The nanobody studied here covers a surface near the N-terminus of a penicillinase repressor from Pseudonocardiaceae, formed by neighbouring helices, the loop between them and segments from later in the chain. All structures and binding outcomes below are predicted, and none has been measured.

Target sequence: MRGDLETKILEVLWSTERPLYVRDVLLRINEQRDMPLAYTTVLTVLKRLTDKGAAIRKRTGRSFVYSPAAEDEAALAVRGVLHQHGEAAVMHFVKQASADPRLREELRLTANIS

Starting nanobody: QVQLVETGGGLVQAGGSLRLSCATSGFLSSSYRSGWYRQAPGKERELVASIVNAYNIYYADSVKGRFTISRDNAKNTISLEMNSLKPDDTAVYYCNITPRLTGRPINWGQGTQVTVSS

This is the structural model for those sequences.
């Protein structure tokens, strides 16, 4: 279960194509807050996201930058399910997506593009 | 097929306001870009505003500061609040949803007419 602040910080990471320093995330998140978060609060949440596999930390000089582990929220969720259940998850995904009229055509198109 | 129904258009005096609403049978989440487009007679359809999440919102320069896009995932609706309307805002307004990963837009709805008189 991802907390509200974790979700917002991931949304900040997804708002740009470049990896961000903690300070970049801090500035962006605080633009929408009356009471700004502390640097250490944002760092703690980024570390937690990294430990959960939702963010990737990379060293850049003496500092670290963060990027999301997947392209969007749906990609991150699928990554987790595939990691935990492997081929069984693939089988169930295809079965359930094929049974949903809203998803059936998209599944067909996606499979053909490969 | 995903359905899109735009409502809330009408005739309004310059300087007035309108709120457009888009009901959809499709999926709304941060995995999709939800947008409002408009098309004036004889012109191409143009992107007016789009939203992925609170930190990823776009507005065309011509509407920035006057229009506000929002999305309610629970109600499956996309809204466009339009303030300080100008005659140049006169157009048919359309919503659309595009998955961020594939980029394939869904079918267009009929749109809703906005007419701004001077």
């Amino acid at each position: 279960m991802r907390g509200d602040l974790e979700t917002k910080i991931l949304e900040v990471l997804w708002s740009t194509e470049r990896p961000l320093y903690v300070r970049d995330v801090l500035l962006r998140i605080n633009e929408q807050r009356d009471m700004p978060l502390a640097y250490t609060t944002v760092l703690t949440v980024l570390k937690r996201l990294t430990d959960k596999g939702a963010a990737i930390r990379k060293r850049t000089g003496r500092s670290f930058v963060y990027s999301p582990a997947a392209e969007d929220e749906a990609a991150l969720a699928v990554r987790g399910v595939l990691h935990q259940h492997g081929e069984a998850a693939v089988m169930h995904f295809v079965k359930q997506a094929s049974a949903d009229p809203r998803l059936r055509e998209e599944l067909r198109l996606t499979a053909n593009i490969s | 097929q995903v359905q899109l129904v735009e409502t809330g258009g009408g005739l309004v005096q310059a300087g007035g306001s309108l709120r457009l609403s888009c009901a959809t049978s499709g999926f709304l989440s941060s995995s999709y870009r939800s947008g409002w487009y408009r098309q004036a007679p004889g012109k191409e359809r143009e992107l007016v505003a789009s939203i992925v999440n609170a930190y990823n919102i776009y507005y065309a320069d011509s509407v920035k500061g006057r229009f506000t896009i929002s999305r309610d995932n629970a109600k499956n609706t996309i809204s466009l609040e339009m303030n300080s309307l100008k005659p140049d805002d006169t157009a048919v307004y359309y919503c659309n949803i595009t998955p961020r990963l594939t980029g394939r837009p869904i079918n267009w709805g009929q749109g809703t007419q906005v007419t701004v008189s001077s």

Numbering is sequential along each chain and follows no antibody scheme. All mutations are in the binder. Each mutant is built from and compared with the template, meaning the best design so far.

At the start, binder CDR2 lies against the helices, with Y55 among target K8, E11, V12, R28, I29 and Q32. CDR1 reaches target A74, while CDR3 meets target W14, E71 and E106.

## Mutant 1: Y55L

The Y55L variant, set against the template, is predicted to be a much weaker binder. The CDR2 tyrosine rests on target V12 and I29 and the polar residues around them, and its backbone hydrogen-bonds to target R28. With leucine, the complex cannot be modelled reliably. Hydrophobicity alone seems insufficient here, perhaps because leucine lacks the broad face of a ring.

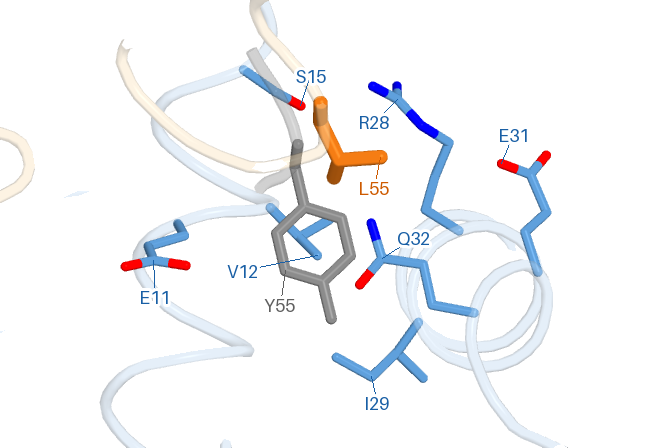
Y55L is shown with the old side chain in gray, the new one in orange, and target residues including E11, V12, R28, I29 and Q32 in blue. These views use one predicted model apiece and draw its polar contacts as dashes; some don't hold up in repeat predictions, and the text doesn't count them.

## Mutant 2: N53D and Y55P

The computed verdict on N53D with Y55P is sharply reduced binding. No dependable binding mode emerges. Aspartate brings negative charge to a CDR2 position that touches target E11, while proline removes the ring and constrains the backbone. Either could be responsible.

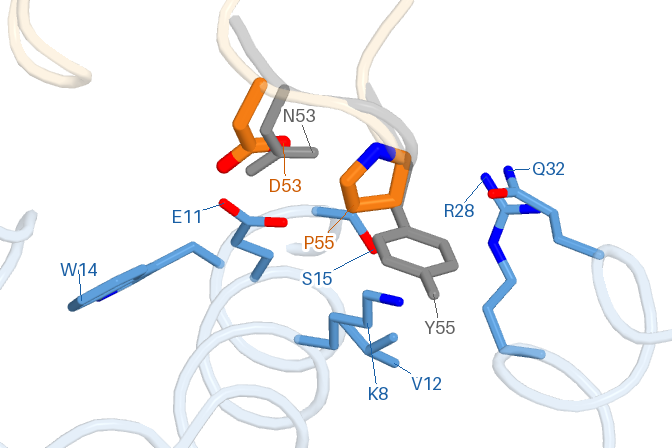
N53D and Y55P are overlaid on the template's pose near target E11, V12, R28 and Q32.

## Mutant 3: L101T

Predicted binding after L101T is on par with that of the template. Threonine keeps this CDR3 position in contact with target E71, and the backbone of binder S25 gains a hydrogen bond to target R102. The contact with E71 apparently does not require a large hydrophobic side chain. The template retains leucine.

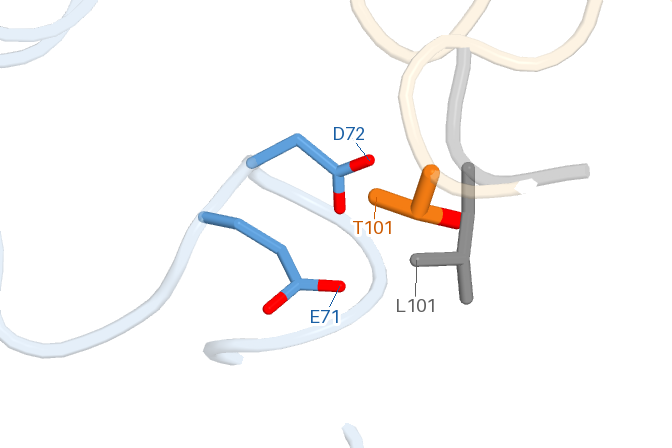
L101T is shown beside target E71 and D72.

## Mutant 4: N53Q and Y55F

The N53Q/Y55F variant is expected to bind far more weakly than the template, and its placement on the target is uncertain. Glutamine lengthens the amide side chain beside target E11, and phenylalanine keeps the ring but drops its hydroxyl. This pair alone cannot show which change is costly.

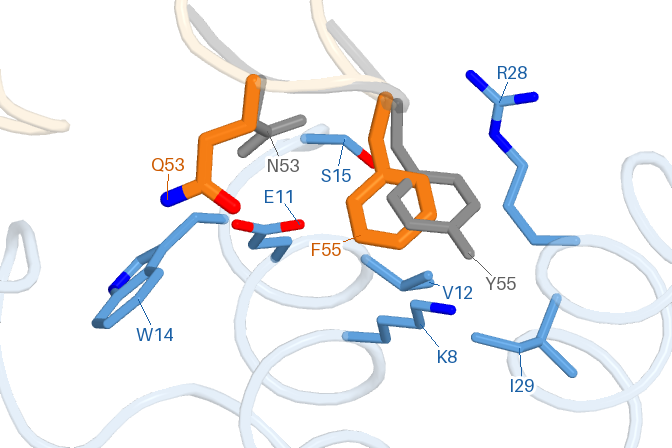
N53Q and Y55F are overlaid on the template's pose near target K8, E11, V12 and I29.

## Mutant 5: F27D and S31K

For F27D with S31K, the prediction is greatly reduced binding. In CDR1, F27 only grazes target R102, and S31 hydrogen-bonds to the backbone of target A74. The mutant has no well-defined orientation. Lysine may be too long to replace the serine, or losing phenylalanine may unsettle the loop.

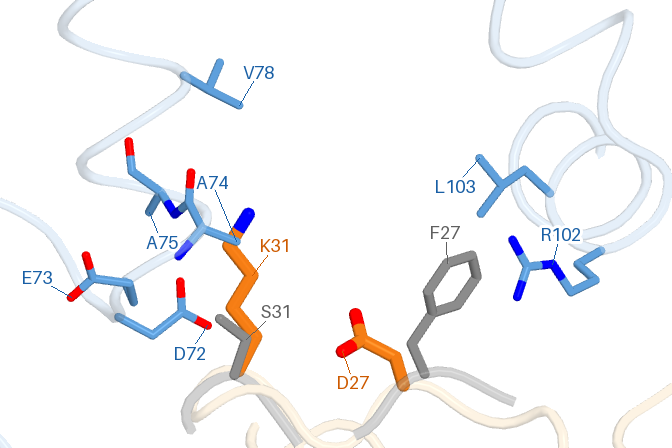
F27D and S31K are overlaid on the template's pose near target D72, E73, A74 and R102.

## Mutant 6: N53D

Modelled binding after N53D alone is far worse than that of the template, with no credible arrangement of the complex. Aspartate matches asparagine in size but exchanges a hydrogen-bond donor for negative charge, so repulsion from target E11 is a plausible cause. This mutation could by itself account for mutant 2.

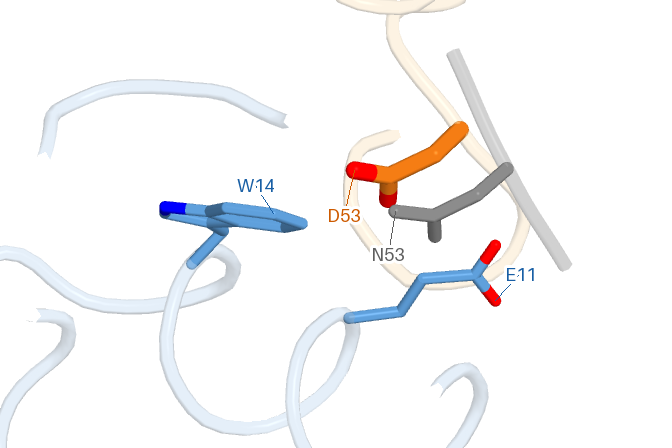
N53D is shown beside target E11 and W14.

## Mutant 7: F27L and S31N

The F27L/S31N variant is predicted to be much weaker than the template. Although milder than mutant 5, it too cannot be placed reliably. Both mutants remove the ring near target R102 and enlarge the serine next to target A74, so the two effects remain entangled.

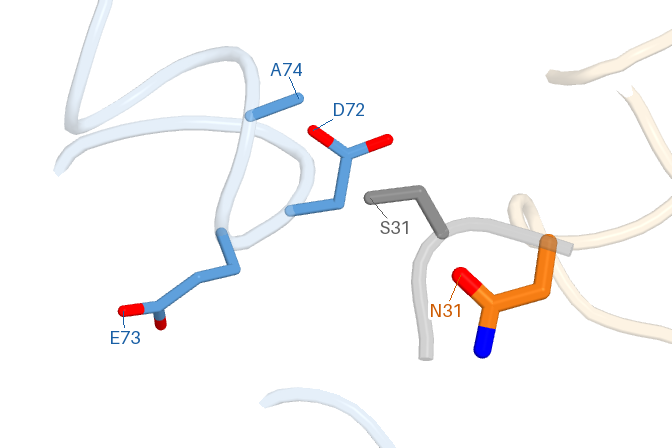
S31N is shown beside target D72, E73 and A74.

## Mutant 8: Y55F and R104E

The computed verdict on Y55F with R104E is improved binding. F55 preserves the tyrosine's contacts, suggesting that the hydroxyl is dispensable and casting suspicion on N53Q in mutant 4. In CDR3, R104E gives up a salt bridge to target E106 and finds no stable partner.

The binder also shifts. Its S31 releases target A74, while S29 hydrogen-bonds to target D72 and S30 settles against target W14. This reseating of CDR1 may explain the gain, though neither mutation is isolated. Both enter the template.

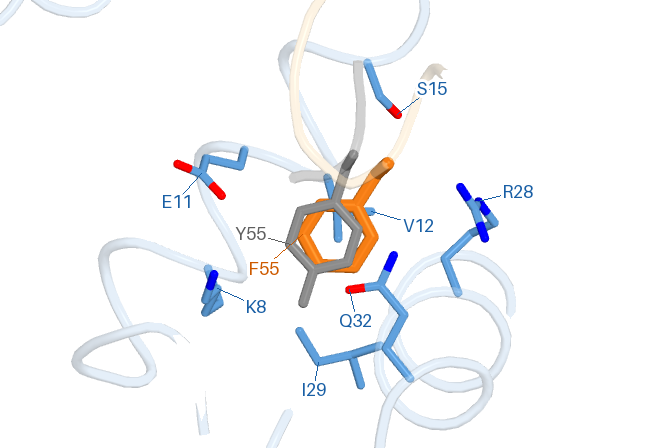
Y55F is shown among target K8, E11, V12, R28, I29 and Q32.

## Mutant 9: F27L and A54R

Binding after F27L and A54R is expected to fall far below that of the template, and the model yields no trustworthy complex. F27 now lies against target L103, and the backbone of A54 hydrogen-bonds to target Q32. Arginine may crowd that close approach, but F27L could equally be the cause.

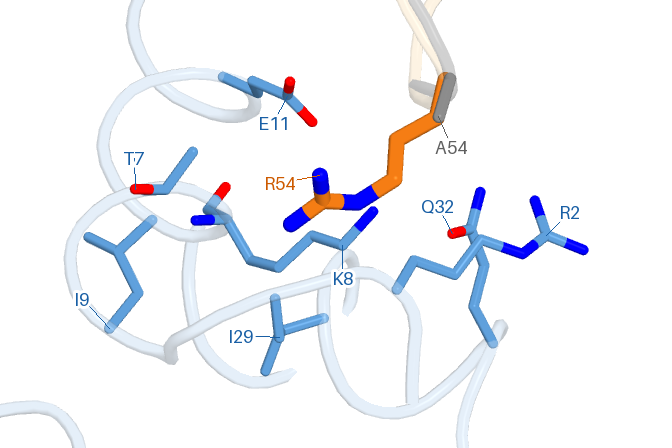
A54R is overlaid on the template's pose near target K8, E11, I29 and Q32.

## Mutant 10: V52I

The V52I variant, set against the template, is a predicted equivalent. This CDR2 valine just brushes target W14, and isoleucine brushes both W14 and S15. The extra carbon seems to add little at so loose a contact, and valine stays.

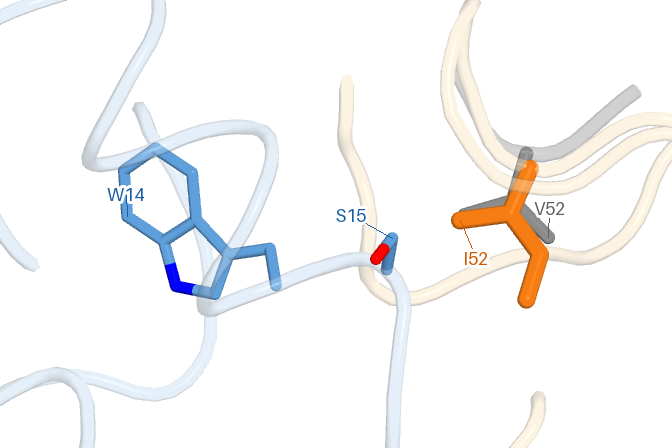
V52I is shown beside target W14 and S15.

## Mutant 11: N56I and R100Y

The modelled verdict on N56I with R100Y is severely reduced binding. N56 in CDR2 hydrogen-bonds to the backbone of target S15, and R100 in CDR3 to that of target W14. Isoleucine has no side-chain donor, and tyrosine lacks arginine's charge and flexibility. With no reliable structure for the mutant, the loss cannot be assigned to either.

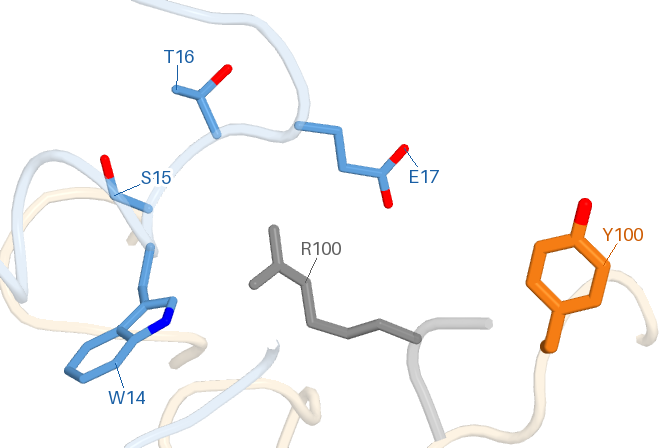
R100Y is overlaid on the template's pose near target W14, S15, T16 and E17.

## Mutant 12: N56G and P99R

Predicted binding after N56G and P99R is better than that of the template. Glycine surrenders the hydrogen bond to target S15, so that bond is not essential. In CDR3, arginine replaces a proline without steady contacts and forms a salt bridge to target E71.

Elsewhere, binder R33 pairs with target E17, N53 meets target S15 and R100 leans on target W14, while F55 leaves target R28. Added positive charge and freer loops could both help on this acidic patch. The two mutations are carried forward together.

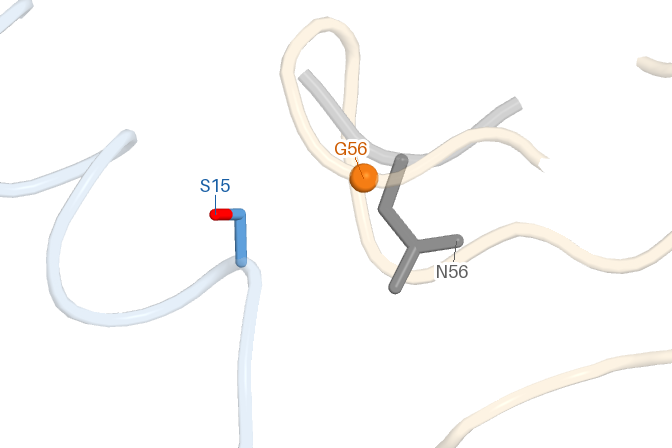
N56G is shown beside target S15.

## Mutant 13: S29T

The S29T variant is computed to bind about as well as the template. Threonine retains the hydroxyl and the hydrogen bond to target D72. Binder N53 moves from target S15 to E11, and the bridge between binder R99 and target E71 disappears without evident cost, which argues against its being essential. Serine is kept.

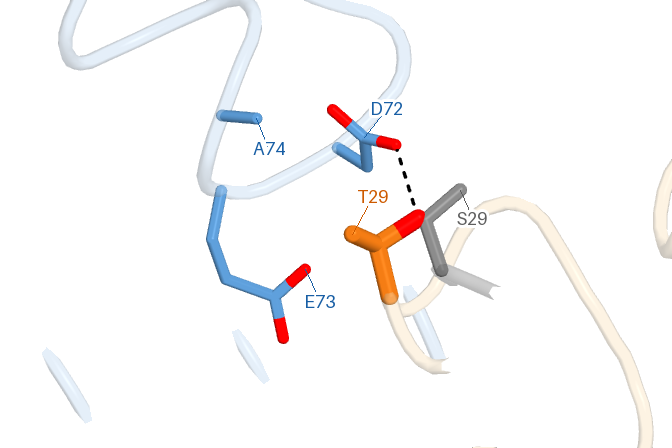
S29T is shown beside target D72, E73 and A74.

## Mutant 14: V52I

On the present template, the predicted verdict on V52I is improved binding. Valine and isoleucine both sit against target S15, so the contacts do not explain the gain. The same mutation is neutral in mutant 10, and the intervening N56G and P99R may bring this position close enough for extra bulk to count. I52 joins the template.

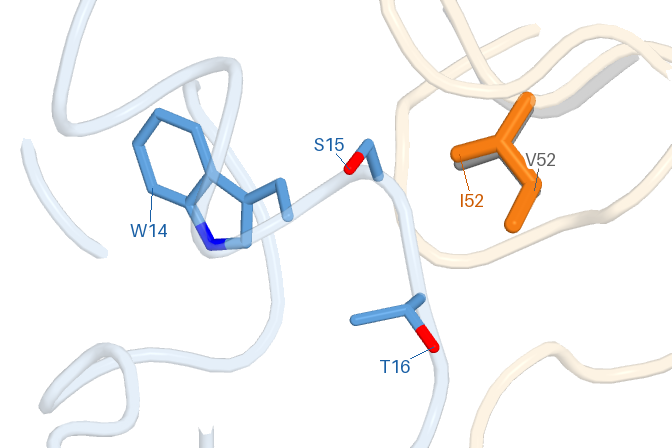
V52I is shown beside target W14, S15 and T16.

## Mutant 15: S30N and I52V

Expected binding after S30N and I52V matches that of the template. N30 stays against target W14, touches target D72 and trades the serine's hydrogen bonds to target E73 for one to E11. V52 still meets target S15. Binder N53 also bonds to target E11, while R33 loses target E17. The new bonds may offset the return to valine, and neither mutation is adopted.

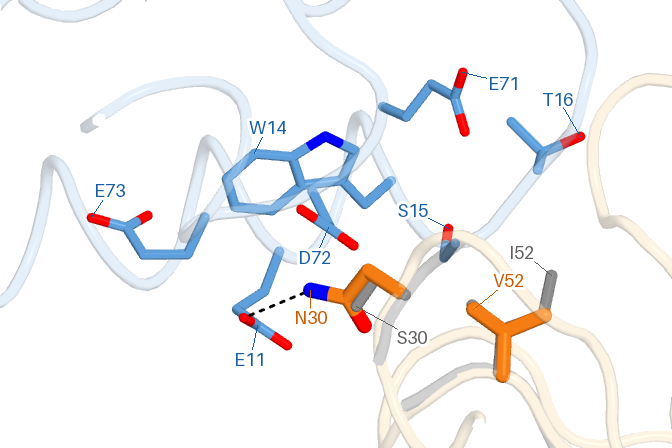
S30N and I52V are shown near target E11, W14, S15, D72 and E73.

## Mutant 16: S30D and P105V

The S30D/P105V variant, set against the template, is predicted to be a stronger binder. D30 keeps the contact with target W14 but loses the hydrogen bonds to target E73. Neither proline nor valine at CDR3 position 105 holds a steady target contact. The contacts leave the gain unexplained, though a change in loop conformation is possible. Both mutations are retained.

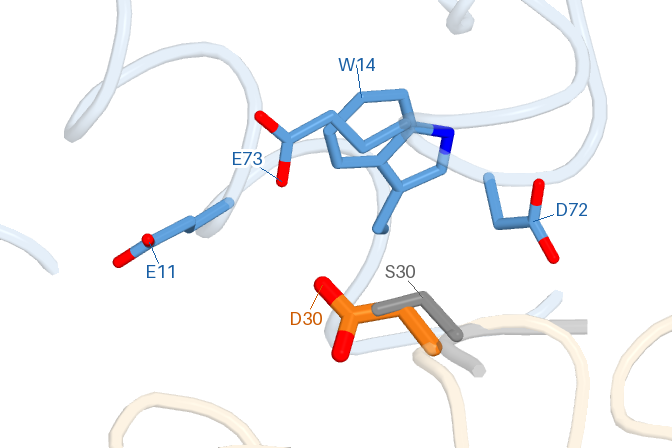
S30D is shown near target E11, W14, D72 and E73.

## Mutant 17: S31R and I52N

The computed verdict on S31R with I52N is strongly reduced binding. In the template, S31 hydrogen-bonds to target D72 and the backbone of target E71. Arginine replaces these bonds with a salt bridge to E71, which binder R99 also engages. N52 only skims target W14 and S15, binder R33 loses target E17, and R100 withdraws from target T16 and E17. The new salt bridges apparently cannot compensate for a looser fit.

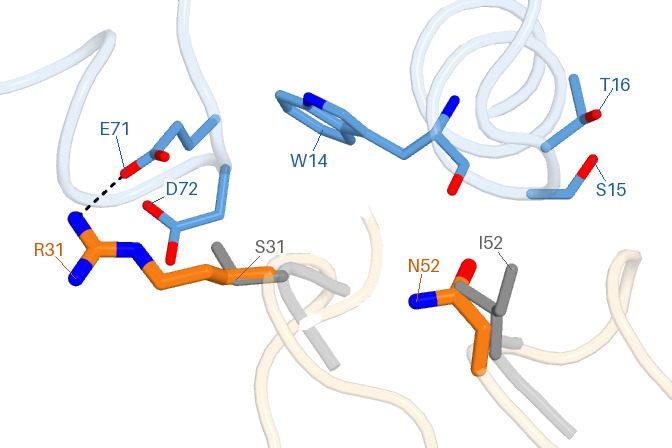
S31R and I52N are shown near target W14, S15, E71 and D72.

## Mutant 18: A54G and R100L

Predicted binding after A54G and R100L is much worse than that of the template, and no convincing complex forms. R100 by now hydrogen-bonds to the backbones of target W14, T16 and E71, which a leucine side chain cannot do. Glycine could keep the backbone bond to target Q32 but may loosen CDR2, so the cause is not isolated.

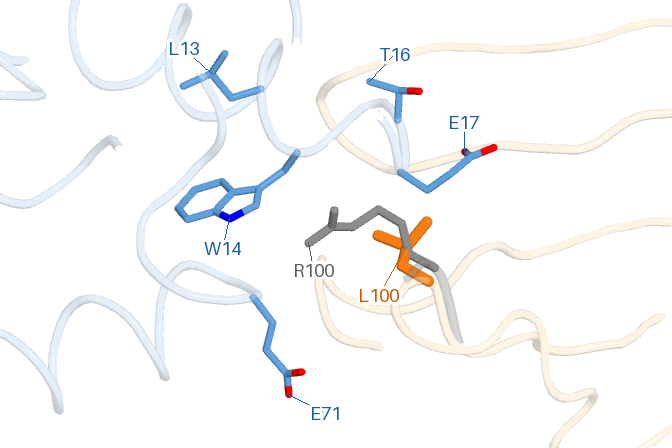
R100L is overlaid on the template's pose near target W14, T16, E17 and E71.

## Mutant 19: F55Y and R100K

The F55Y/R100K variant is modelled as equivalent to the template. Y55 keeps the ring's contacts except that with target K8. K100 still lies along target T16 and E17, and bonds to the backbone of target W14, though no longer to those of T16 and E71. A long, positively charged donor seems adequate here. The template is unchanged.

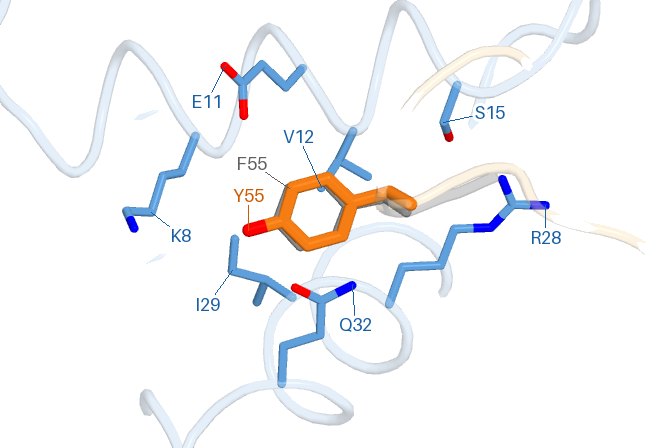
F55Y is shown among target K8, E11, V12, I29 and Q32.

## The resulting design

The best design overall is mutant 16, which carries S30D, V52I, Y55F, N56G, P99R, R104E and P105V. It is predicted to bind far better than the starting nanobody, and its interface is modelled with confidence.

Final nanobody: QVQLVETGGGLVQAGGSLRLSCATSGFLSDSYRSGWYRQAPGKERELVASIINAFGIYYADSVKGRFTISRDNAKNTISLEMNSLKPDDTAVYYCNITRRLTGEVINWGQGTQVTVSS

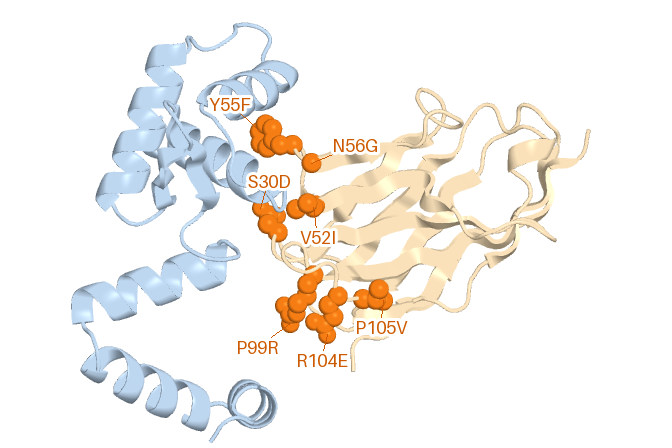
The final complex is shown with the target in pale blue, the binder in pale orange and side chains that differ from the start as orange spheres.

## What the target asks of a binder

On the helices, the predictions favor an aromatic ring at binder position 55, phenylalanine or tyrosine, over target V12 and I29. Beside it, they favor N53 bonding to the backbone of target E11, A54 bonding through its backbone to target Q32, and a branched hydrophobic residue at 52 against target S15. Isoleucine's advantage there depends on the background.

Along the target's W14 to E17 stretch, they favor arginine or possibly lysine at binder position 100, with binder R33 pairing with target E17. At target E71 and D72, they favor small hydroxyl side chains: serine at binder position 31 and serine or threonine at 29. Binder position 30 accepts several small polar residues against target W14.

The clearest changes to avoid are leucine at binder position 55 and aspartate at 53. Larger residues at 31, asparagine at 52, uncharged residues at 100 and replacements of F27 or A54 are also disfavored, but only on the evidence of paired mutations. Overall, the predictions favor a close fit with short hydrogen bonds over simply adding salt bridges.